The target is the core-binding (CB) domain of the tyrosine recombinase XerC from Chromohalobacter salexigens.

Target sequence: MHAAVERFLHSLSGHASPATLDAYRRDLTALARFLEASGIDDWAALDVAQVRRFMGAERTRGLAPRSLARRRAALSRFADHLV

Starting nanobody (VHH), numbered sequentially along the chain: QVQLVESGGGLVQAGDSLRLSCAASGRDFSSYSMGWFRQALGKEREFVAVIGSLVGSTYYTDSVKGRFTISRDNAKNTVYLQMNSLKPEDTAVYYCARRKRGTTRPYYDEEGYAYWGQGTQVTVSS

Folding the sequences together gives this model.
């Protein structure tokens, strides 16, 4: 797992349950895989359009609204952590 | 300045295995996708494999899929190409390459790579 993701998750230990951290790890792994498939390998290259495309792809796969909301929250918190 | 140094090439028989290594200098190795290309005598250089920097996704050209495995060790700043079931058509100079930061070029496009090694010769005899 990319070091930036692990640092982010570590920053949440003690505030979020292990189950929440595992879900966030899965969310960020899915995003990273999506970005790599597009040739993007730098978190600084992440933009709103890429996040929107990723979320759209996840919705097309039939993710439940609750799961989509969780992913959006994970991505938002991670983006804030990178700044 | 980044330097990439390939090693592990040599002369082998068809069916043999080889493992290529590419040692990278410089900072932030773990932040870059790394690829292998090869060039046979008289031919254009072609994409072989790439490993991603974010989660380590791998992609291969069709002719090596199932036989070659790309991997990386970020602690050693090294990327590997394990080549199994080698064939005479695998004979080429193999180059390690590092992706350009922020590029949108496909992973198989040489223009998406900023730094290249000197190459290591792999020769597979029948």
């Amino acid at each position: 797992m990319h070091a930036a993701v692990e640092r982010f998750l570590h920053s949440l230990s003690g505030h979020a349950s292990p189950a929440t951290l595992d879900a966030y790890r899965r969310d960020l792994t899915a995003l990273a895989r999506f970005l790599e498939a597009s040739g993007i390998d730098d978190w600084a290259a992440l933009d709103v359009a890429q996040v929107r495309r990723f979320m759209g792809a996840e919705r097309t796969r039939g993710l439940a609204p609750r799961s989509l909301a969780r992913r959006r929250a994970a991505l938002s918190r991670f983006a804030d952590h990178l700044v | 300045q980044v330097q990439l140094v390939e090693s592990g090439g040599g002369l082998v028989q068809a069916g043999d295995s080889l493992r290529l290594s590419c040692a990278a200098s410089g900072r932030d190795f773990s932040s870059y996708s790394m690829g292998w290309f090869r060039q046979a005598l008289g031919k254009e250089r072609e994409f072989v494999a790439v490993i991603g920097s974010l989660v380590g996704s791998t992609y291969y050209t069709d002719s090596v899929k199932g036989r070659f495995t790309i991997s990386r060790d970020n602690a050693k700043n090294t990327v590997y190409l394990q080549m199994n079931s080698l064939k005479p058509e695998d004979t080429a100079v193999y180059y390690c390459a590092r992706r350009k930061r922020g590029t949108t070029r496909p992973y198989y496009d040489e223009e998406g790579y900023a730094y290249w090694g000197q190459g290591t010769q792999v020769t597979v005899s029948s």

All structures and binding effects described here are inferred by computation rather than observed.

Round 1 makes the edit p.Ser33His in CDR1 of the starting binder, which is the first parent (the best design so far). Ser33 hydrogen-bonds to the target's Asp41 and rests against it. The variant is predicted to bind the target worse and is dropped. No reliable pose emerges, but a histidine ring is plausibly too bulky so close to Asp41.

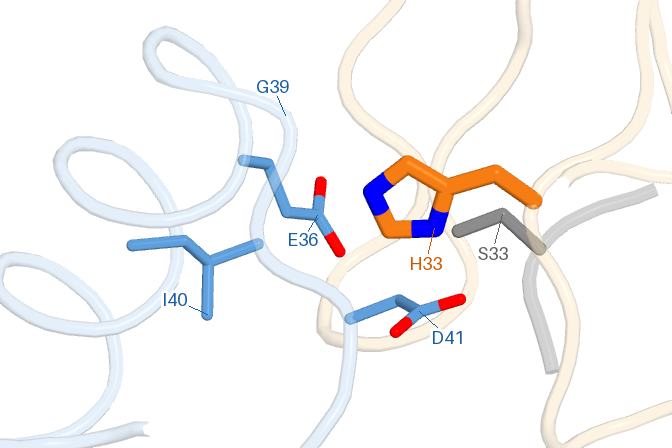
The p.Ser33His site, with the old side chain in gray, the new one in orange and target residues Glu36, Gly39, Ile40 and Asp41 in blue. Here and below, any dashes link polar atoms that lie close in one sampled model; the text counts only contacts that most of the models share.

Round 2 pairs p.Leu54Ser with p.Gly56Asp in CDR2. Leu54 lies against the target's His2, Ala32, Leu35, Glu36, Asp41 and Trp43, with backbone hydrogen bonds to His2 and Glu36, while Gly56 only grazes Glu36. With these edits, the binder is expected to bind less tightly, so the parent stays. The variant cannot be placed with confidence. Losing the leucine's hydrophobic surface and putting an acid near Glu36 could each be responsible.

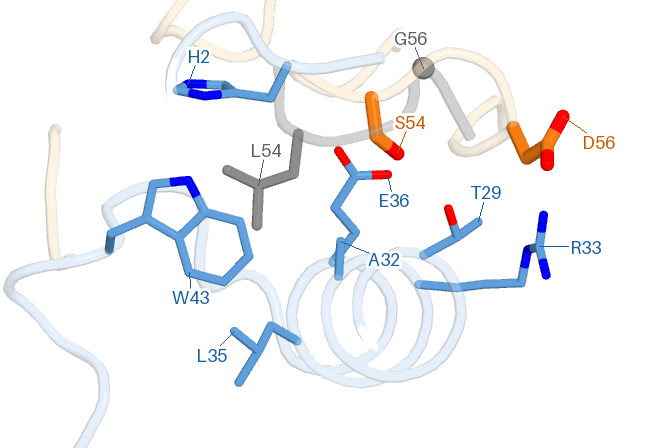
The p.Leu54Ser and p.Gly56Asp variant laid onto the parent's pose, with target residues including His2, Ala32, Leu35, Glu36 and Trp43.

Round 3 combines p.Leu54Ile, at the same broad contact, with p.Lys100Arg in CDR3, where the lysine has no steady contact with the target. The pair is expected to lower affinity and is discarded. Its pose is uncertain. Isoleucine branches closer to the backbone and may fit the leucine's niche poorly, although an effect of Arg100 cannot be excluded.

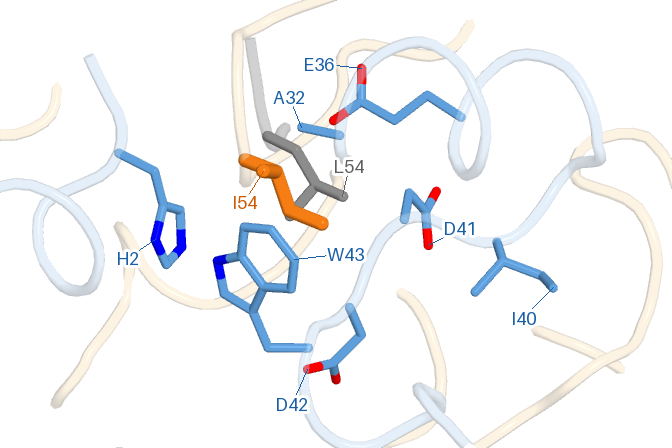
The p.Leu54Ile site with target residues including His2, Ala32, Glu36, Asp41 and Trp43.

Round 4 tries p.Val55Lys in CDR2. Val55 sits against the target's Thr29, Ala32 and Arg33, and its backbone hydrogen-bonds to Glu36. The binder is now predicted to bind less readily, and valine stays. There is no trustworthy pose to inspect, but a long, positive side chain may be unwelcome on a helix face that carries Arg33.

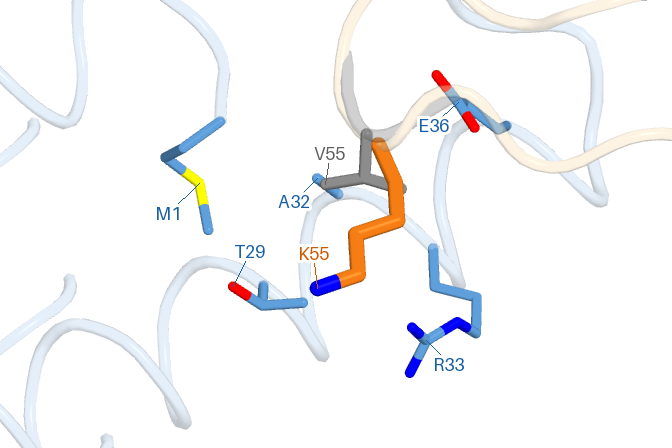
The p.Val55Lys variant laid onto the parent's pose, with target residues Met1, Thr29, Ala32, Arg33 and Glu36.

Round 5 makes p.Ser31Asn in CDR1, where the serine just brushes the target's Asp41. Predicted recognition of the target is about equal to the parent's, and the edit is not kept. Asn31 makes the same glancing contact, and elsewhere the binder's Tyr59 settles against target Ala37. Position 31 seems too peripheral for this swap to matter.

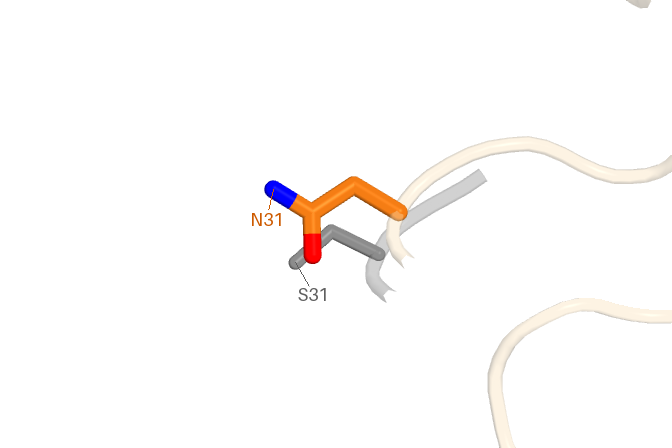
The p.Ser31Asn site, with no target residue close enough to be drawn.

Round 6 tests p.Tyr59Phe in CDR2. The tyrosine makes only light contact with the target's Glu36 and Ala37. This variant is predicted to bind better and becomes the parent. Phe59 packs against both residues. Without the hydroxyl, the ring can probably lie closer to the alanine and the nonpolar stem of the glutamate.

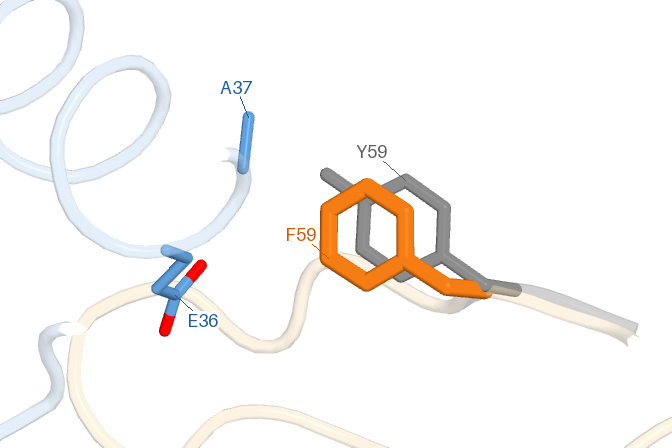
The p.Tyr59Phe site with target Glu36 and Ala37.

Round 7 makes p.Gly56Ser at the CDR2 glycine that skims the target's Glu36. With this edit, the binder is expected to bind about as tightly as before, so glycine remains. Ser56 is equally marginal to Glu36, suggesting that a small side chain fits here but finds little to do.

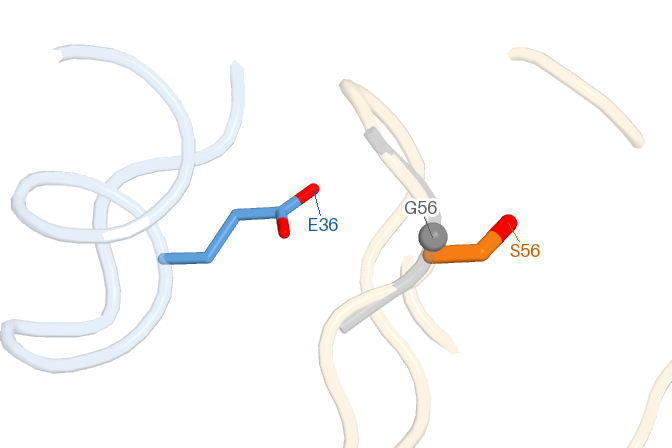
The p.Gly56Ser site with target Glu36.

Round 8 introduces p.Ser53Leu in CDR2. Ser53 hydrogen-bonds through its backbone to the target's Glu36 and through its hydroxyl to the backbone of Asp41. The edit is expected to leave affinity roughly intact and is not adopted. Leu53 keeps the bond to Glu36 and replaces the other with packing on Asp41, while the binder's Leu54 stops packing against target His2. The gains and losses appear to cancel.

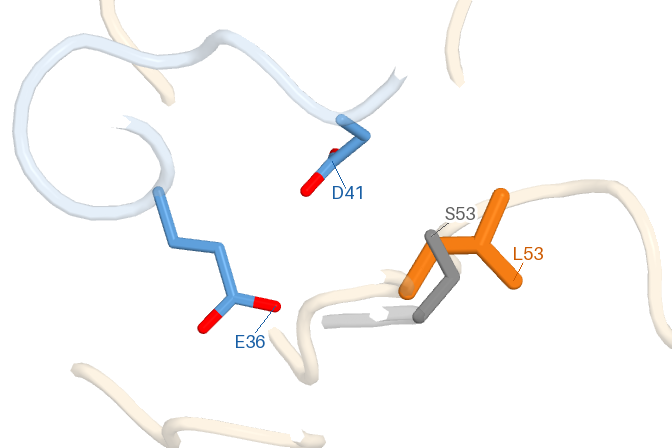
The p.Ser53Leu site with target Glu36 and Asp41.

Round 9 makes p.Gly52Ala in CDR2, where the glycine hardly reaches the target's Glu36. The binder is now predicted to bind far more readily, and this variant becomes the parent. Ala52 packs against Glu36, and Tyr107 of CDR3 gains a hydrogen bond to the Glu36 backbone and contact with target Gly39. In exchange, the binder's Ser53 loses its backbone bond to Glu36, and Leu54 loses its backbone bond to target His2 and its packing on Leu35. The added methyl likely fills a small gap and may steady the loop in a position that lets CDR3 engage.

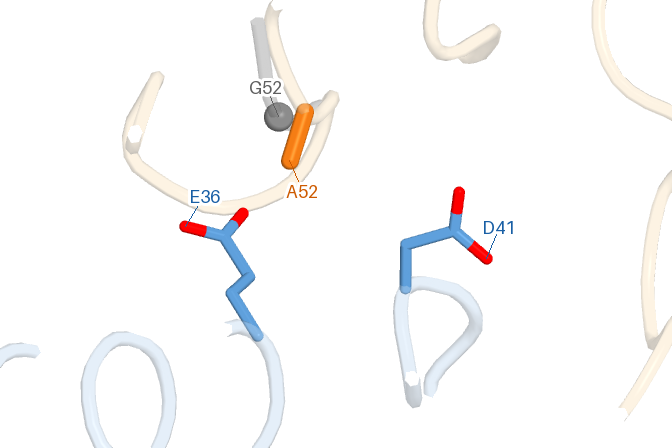
The p.Gly52Ala site with target Glu36 and Asp41.

Round 10 tries p.Ser57Arg in CDR2. Ser57 lies against the target's Glu36 and hydrogen-bonds to it through both backbone and hydroxyl. Predicted recognition is poorer than in the parent, so serine stays. Arg57 keeps the backbone bond, packs along target Arg33, Glu36 and Ala37, and hydrogen-bonds to the Arg33 backbone. That wider reach apparently does not repay losing the hydroxyl's bond to Glu36 and bringing two arginines together.

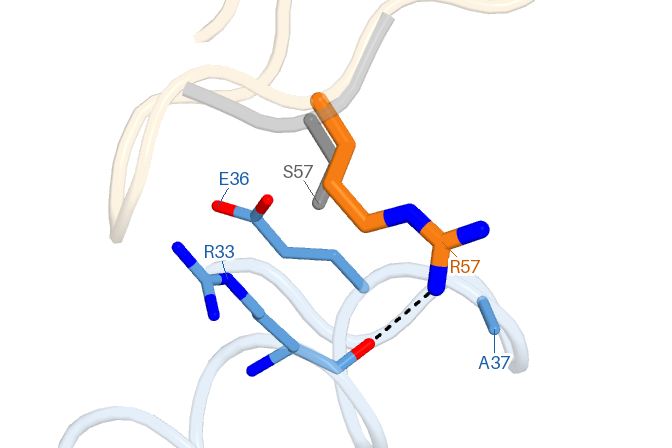
The p.Ser57Arg site with target Arg33, Glu36 and Ala37.

Round 11 makes p.Ser53Gly, removing the hydroxyl that bonds to the backbone of target Asp41. The variant is predicted to bind about the same and is set aside. Gly53 has only faint contact with the target's His2, Glu36 and Asp41. The binder's Val55 also leaves target Thr29, and its Arg101 loses a salt bridge to target Asp42, so none of the lost contacts looks essential.

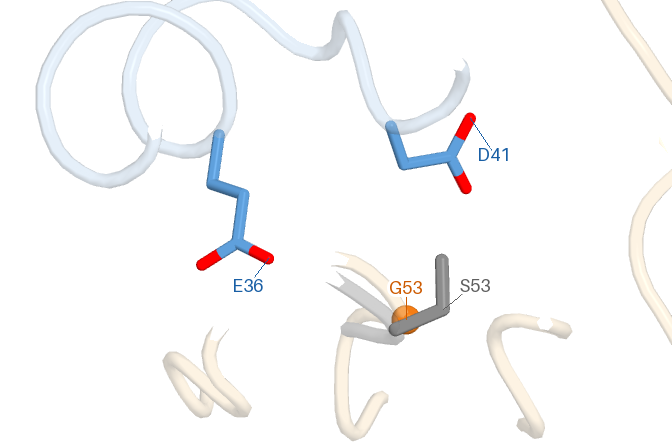
The p.Ser53Gly site with target Glu36 and Asp41.

Round 12 tests p.Ser31Asp, at a serine that has no steady target contact in the current parent. With this edit, the binder is expected to bind about as tightly, and the parent is unchanged. Asp31 merely grazes the target's His2, again consistent with a position on the rim of the interface.

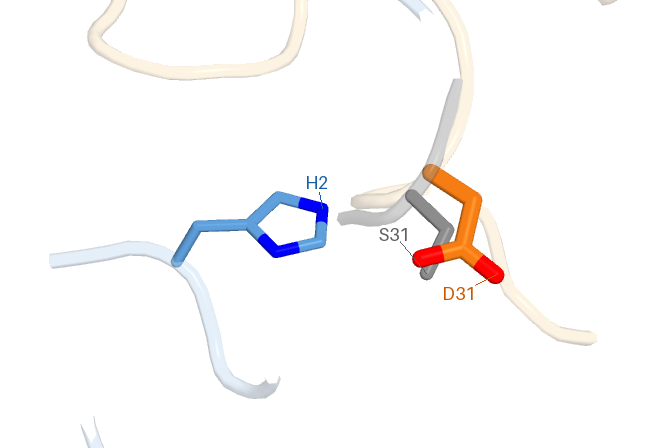
The p.Ser31Asp site with target His2.

Round 13 joins p.Val55Thr with p.Phe59Val. Val55 packs on the target's Thr29, Ala32 and Arg33 and bonds to Glu36 through its backbone, while Phe59 covers Glu36 and Ala37. Together the edits are expected to lower affinity, and neither is kept. Thr55 trades Thr29 for packing and an extra hydrogen bond on Glu36, but Val59 has no steady hold on the target. Elsewhere in the binder, Ser57 loses its backbone bond and packing with Glu36, and Tyr107 gains contact with target Asp41. Loss of the ring is a plausible cause, though the two edits cannot be separated.

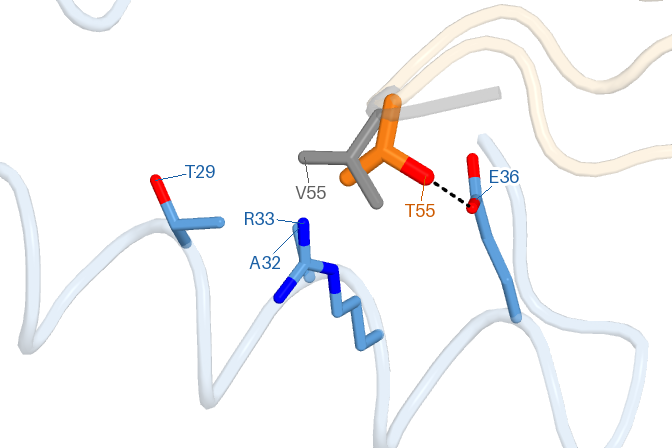
The p.Val55Thr site with target Thr29, Ala32, Arg33 and Glu36.

Round 14 makes p.Ser53Arg, again replacing the serine bonded to the backbone of target Asp41. The binder is predicted to bind much as before, so the parent stands. Arg53 keeps a bond to that backbone, packs on the target's His2 and Asp41, hydrogen-bonds to His2 and forms a salt bridge with Asp42. The contacts do not explain the lack of gain, but as with leucine and glycine, the side chain here seems to matter little.

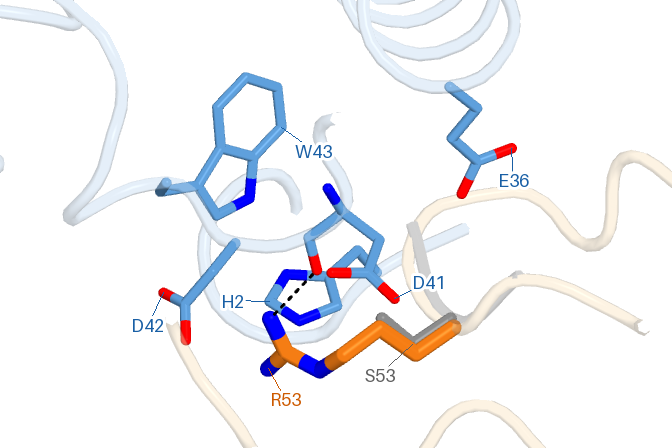
The p.Ser53Arg site with target His2, Glu36, Asp41, Asp42 and Trp43.

Round 15 combines p.Ser31Asp with p.Ser33Gly. Ser31 has no steady contact, and Ser33 hydrogen-bonds to the target's Asp41. Predicted recognition is improved over the parent, and both edits are carried forward. Gly33 bonds to Asp41 through its backbone, while Asp31 brushes target His2 and Asp41. The binder's Ala52 and Tyr107 now pack on Asp41, and its Leu54 regains target Leu35. Contacts from binder Val55 to target Thr29 and from Phe59 to Ala37 are lost, as is the salt bridge from Arg101 to Asp42. Since p.Ser31Asp alone changes little in round 12, the glycine is the likelier contributor, by itself or with Asp31. It may let Asp41 nestle deeper, which would also fit the result with histidine.

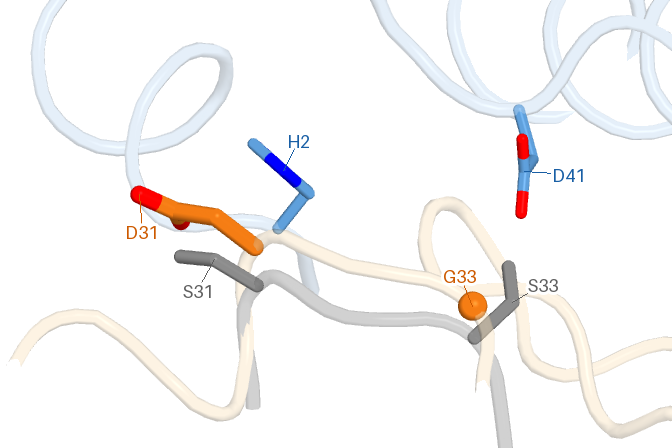
The p.Ser33Gly and p.Ser31Asp sites with target His2 and Asp41.

Round 16 pairs p.Ser57Arg with p.Arg101Tyr in CDR3. Ser57 holds the target's Glu36 through packing and backbone and side-chain hydrogen bonds, and Arg101 rests on target Ala44. This variant is predicted to bind far worse and is rejected. The binder adopts a different pose, with Arg57 forming a salt bridge to target Asp42 and packing on Ala44, and Tyr101 lying against target Ala49 and Arg53. Arg57 is already unfavorable in round 10, but the share of each edit in this shift is unknown.

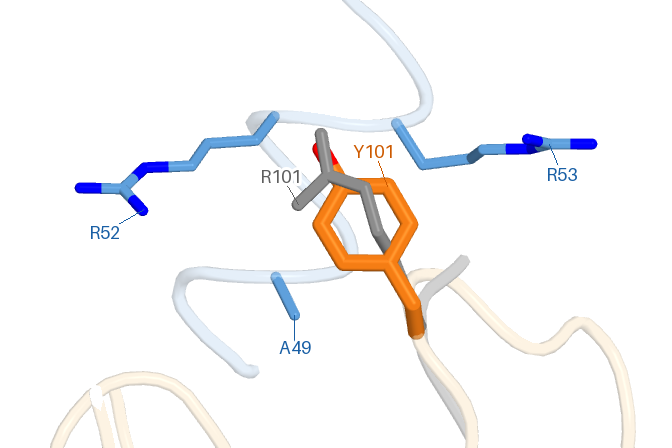
The p.Arg101Tyr site, with the old binder laid onto the new pose and target Ala49, Arg52 and Arg53 drawn.

The best design overall comes from round 15 and carries p.Ser31Asp, p.Ser33Gly, p.Gly52Ala and p.Tyr59Phe. It is predicted to bind far better than the starting nanobody, with moderate confidence in the modelled interface.

Final sequence: QVQLVESGGGLVQAGDSLRLSCAASGRDFSDYGMGWFRQALGKEREFVAVIASLVGSTFYTDSVKGRFTISRDNAKNTVYLQMNSLKPEDTAVYYCARRKRGTTRPYYDEEGYAYWGQGTQVTVSS

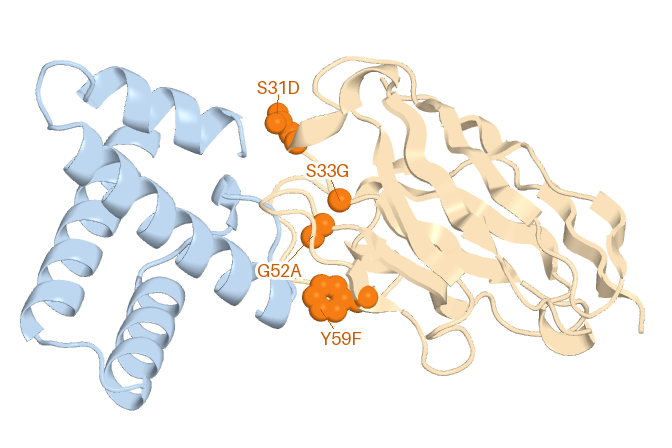
The whole final complex, with the target in pale blue, the binder in pale orange and the side chains that differ from the start as orange spheres.

The predictions favor a binder that fits closely around two acidic target residues, Glu36 in a helix and Asp41 in the following loop. Around Glu36, the binder does best with a small alanine at 52, a hydrogen-bonding serine at 57 and a nonpolar ring at 59, supported by backbone bonds from 54, 55 and 57. Leu54 covers the target patch that includes Ala32, Leu35 and Trp43, with the compact Val55 beside it. Near Asp41, glycine is favored at binder position 33, at least alongside Asp31. From CDR3, Arg99 forms a salt bridge to Asp41, Gly102 bonds to target Asp42, and Tyr107 spans Glu36, Gly39 and Asp41, though none of these three binder residues is tested by an edit.

Binder positions 31 and 53 tolerate varied side chains, and 56 accepts serine. The predictions disfavor bulk at 33 and long, positive side chains at 55 or 57, near the target's Arg33. Replacing Leu54 or Arg101, or shrinking Phe59, also looks risky, although that evidence comes only from paired edits.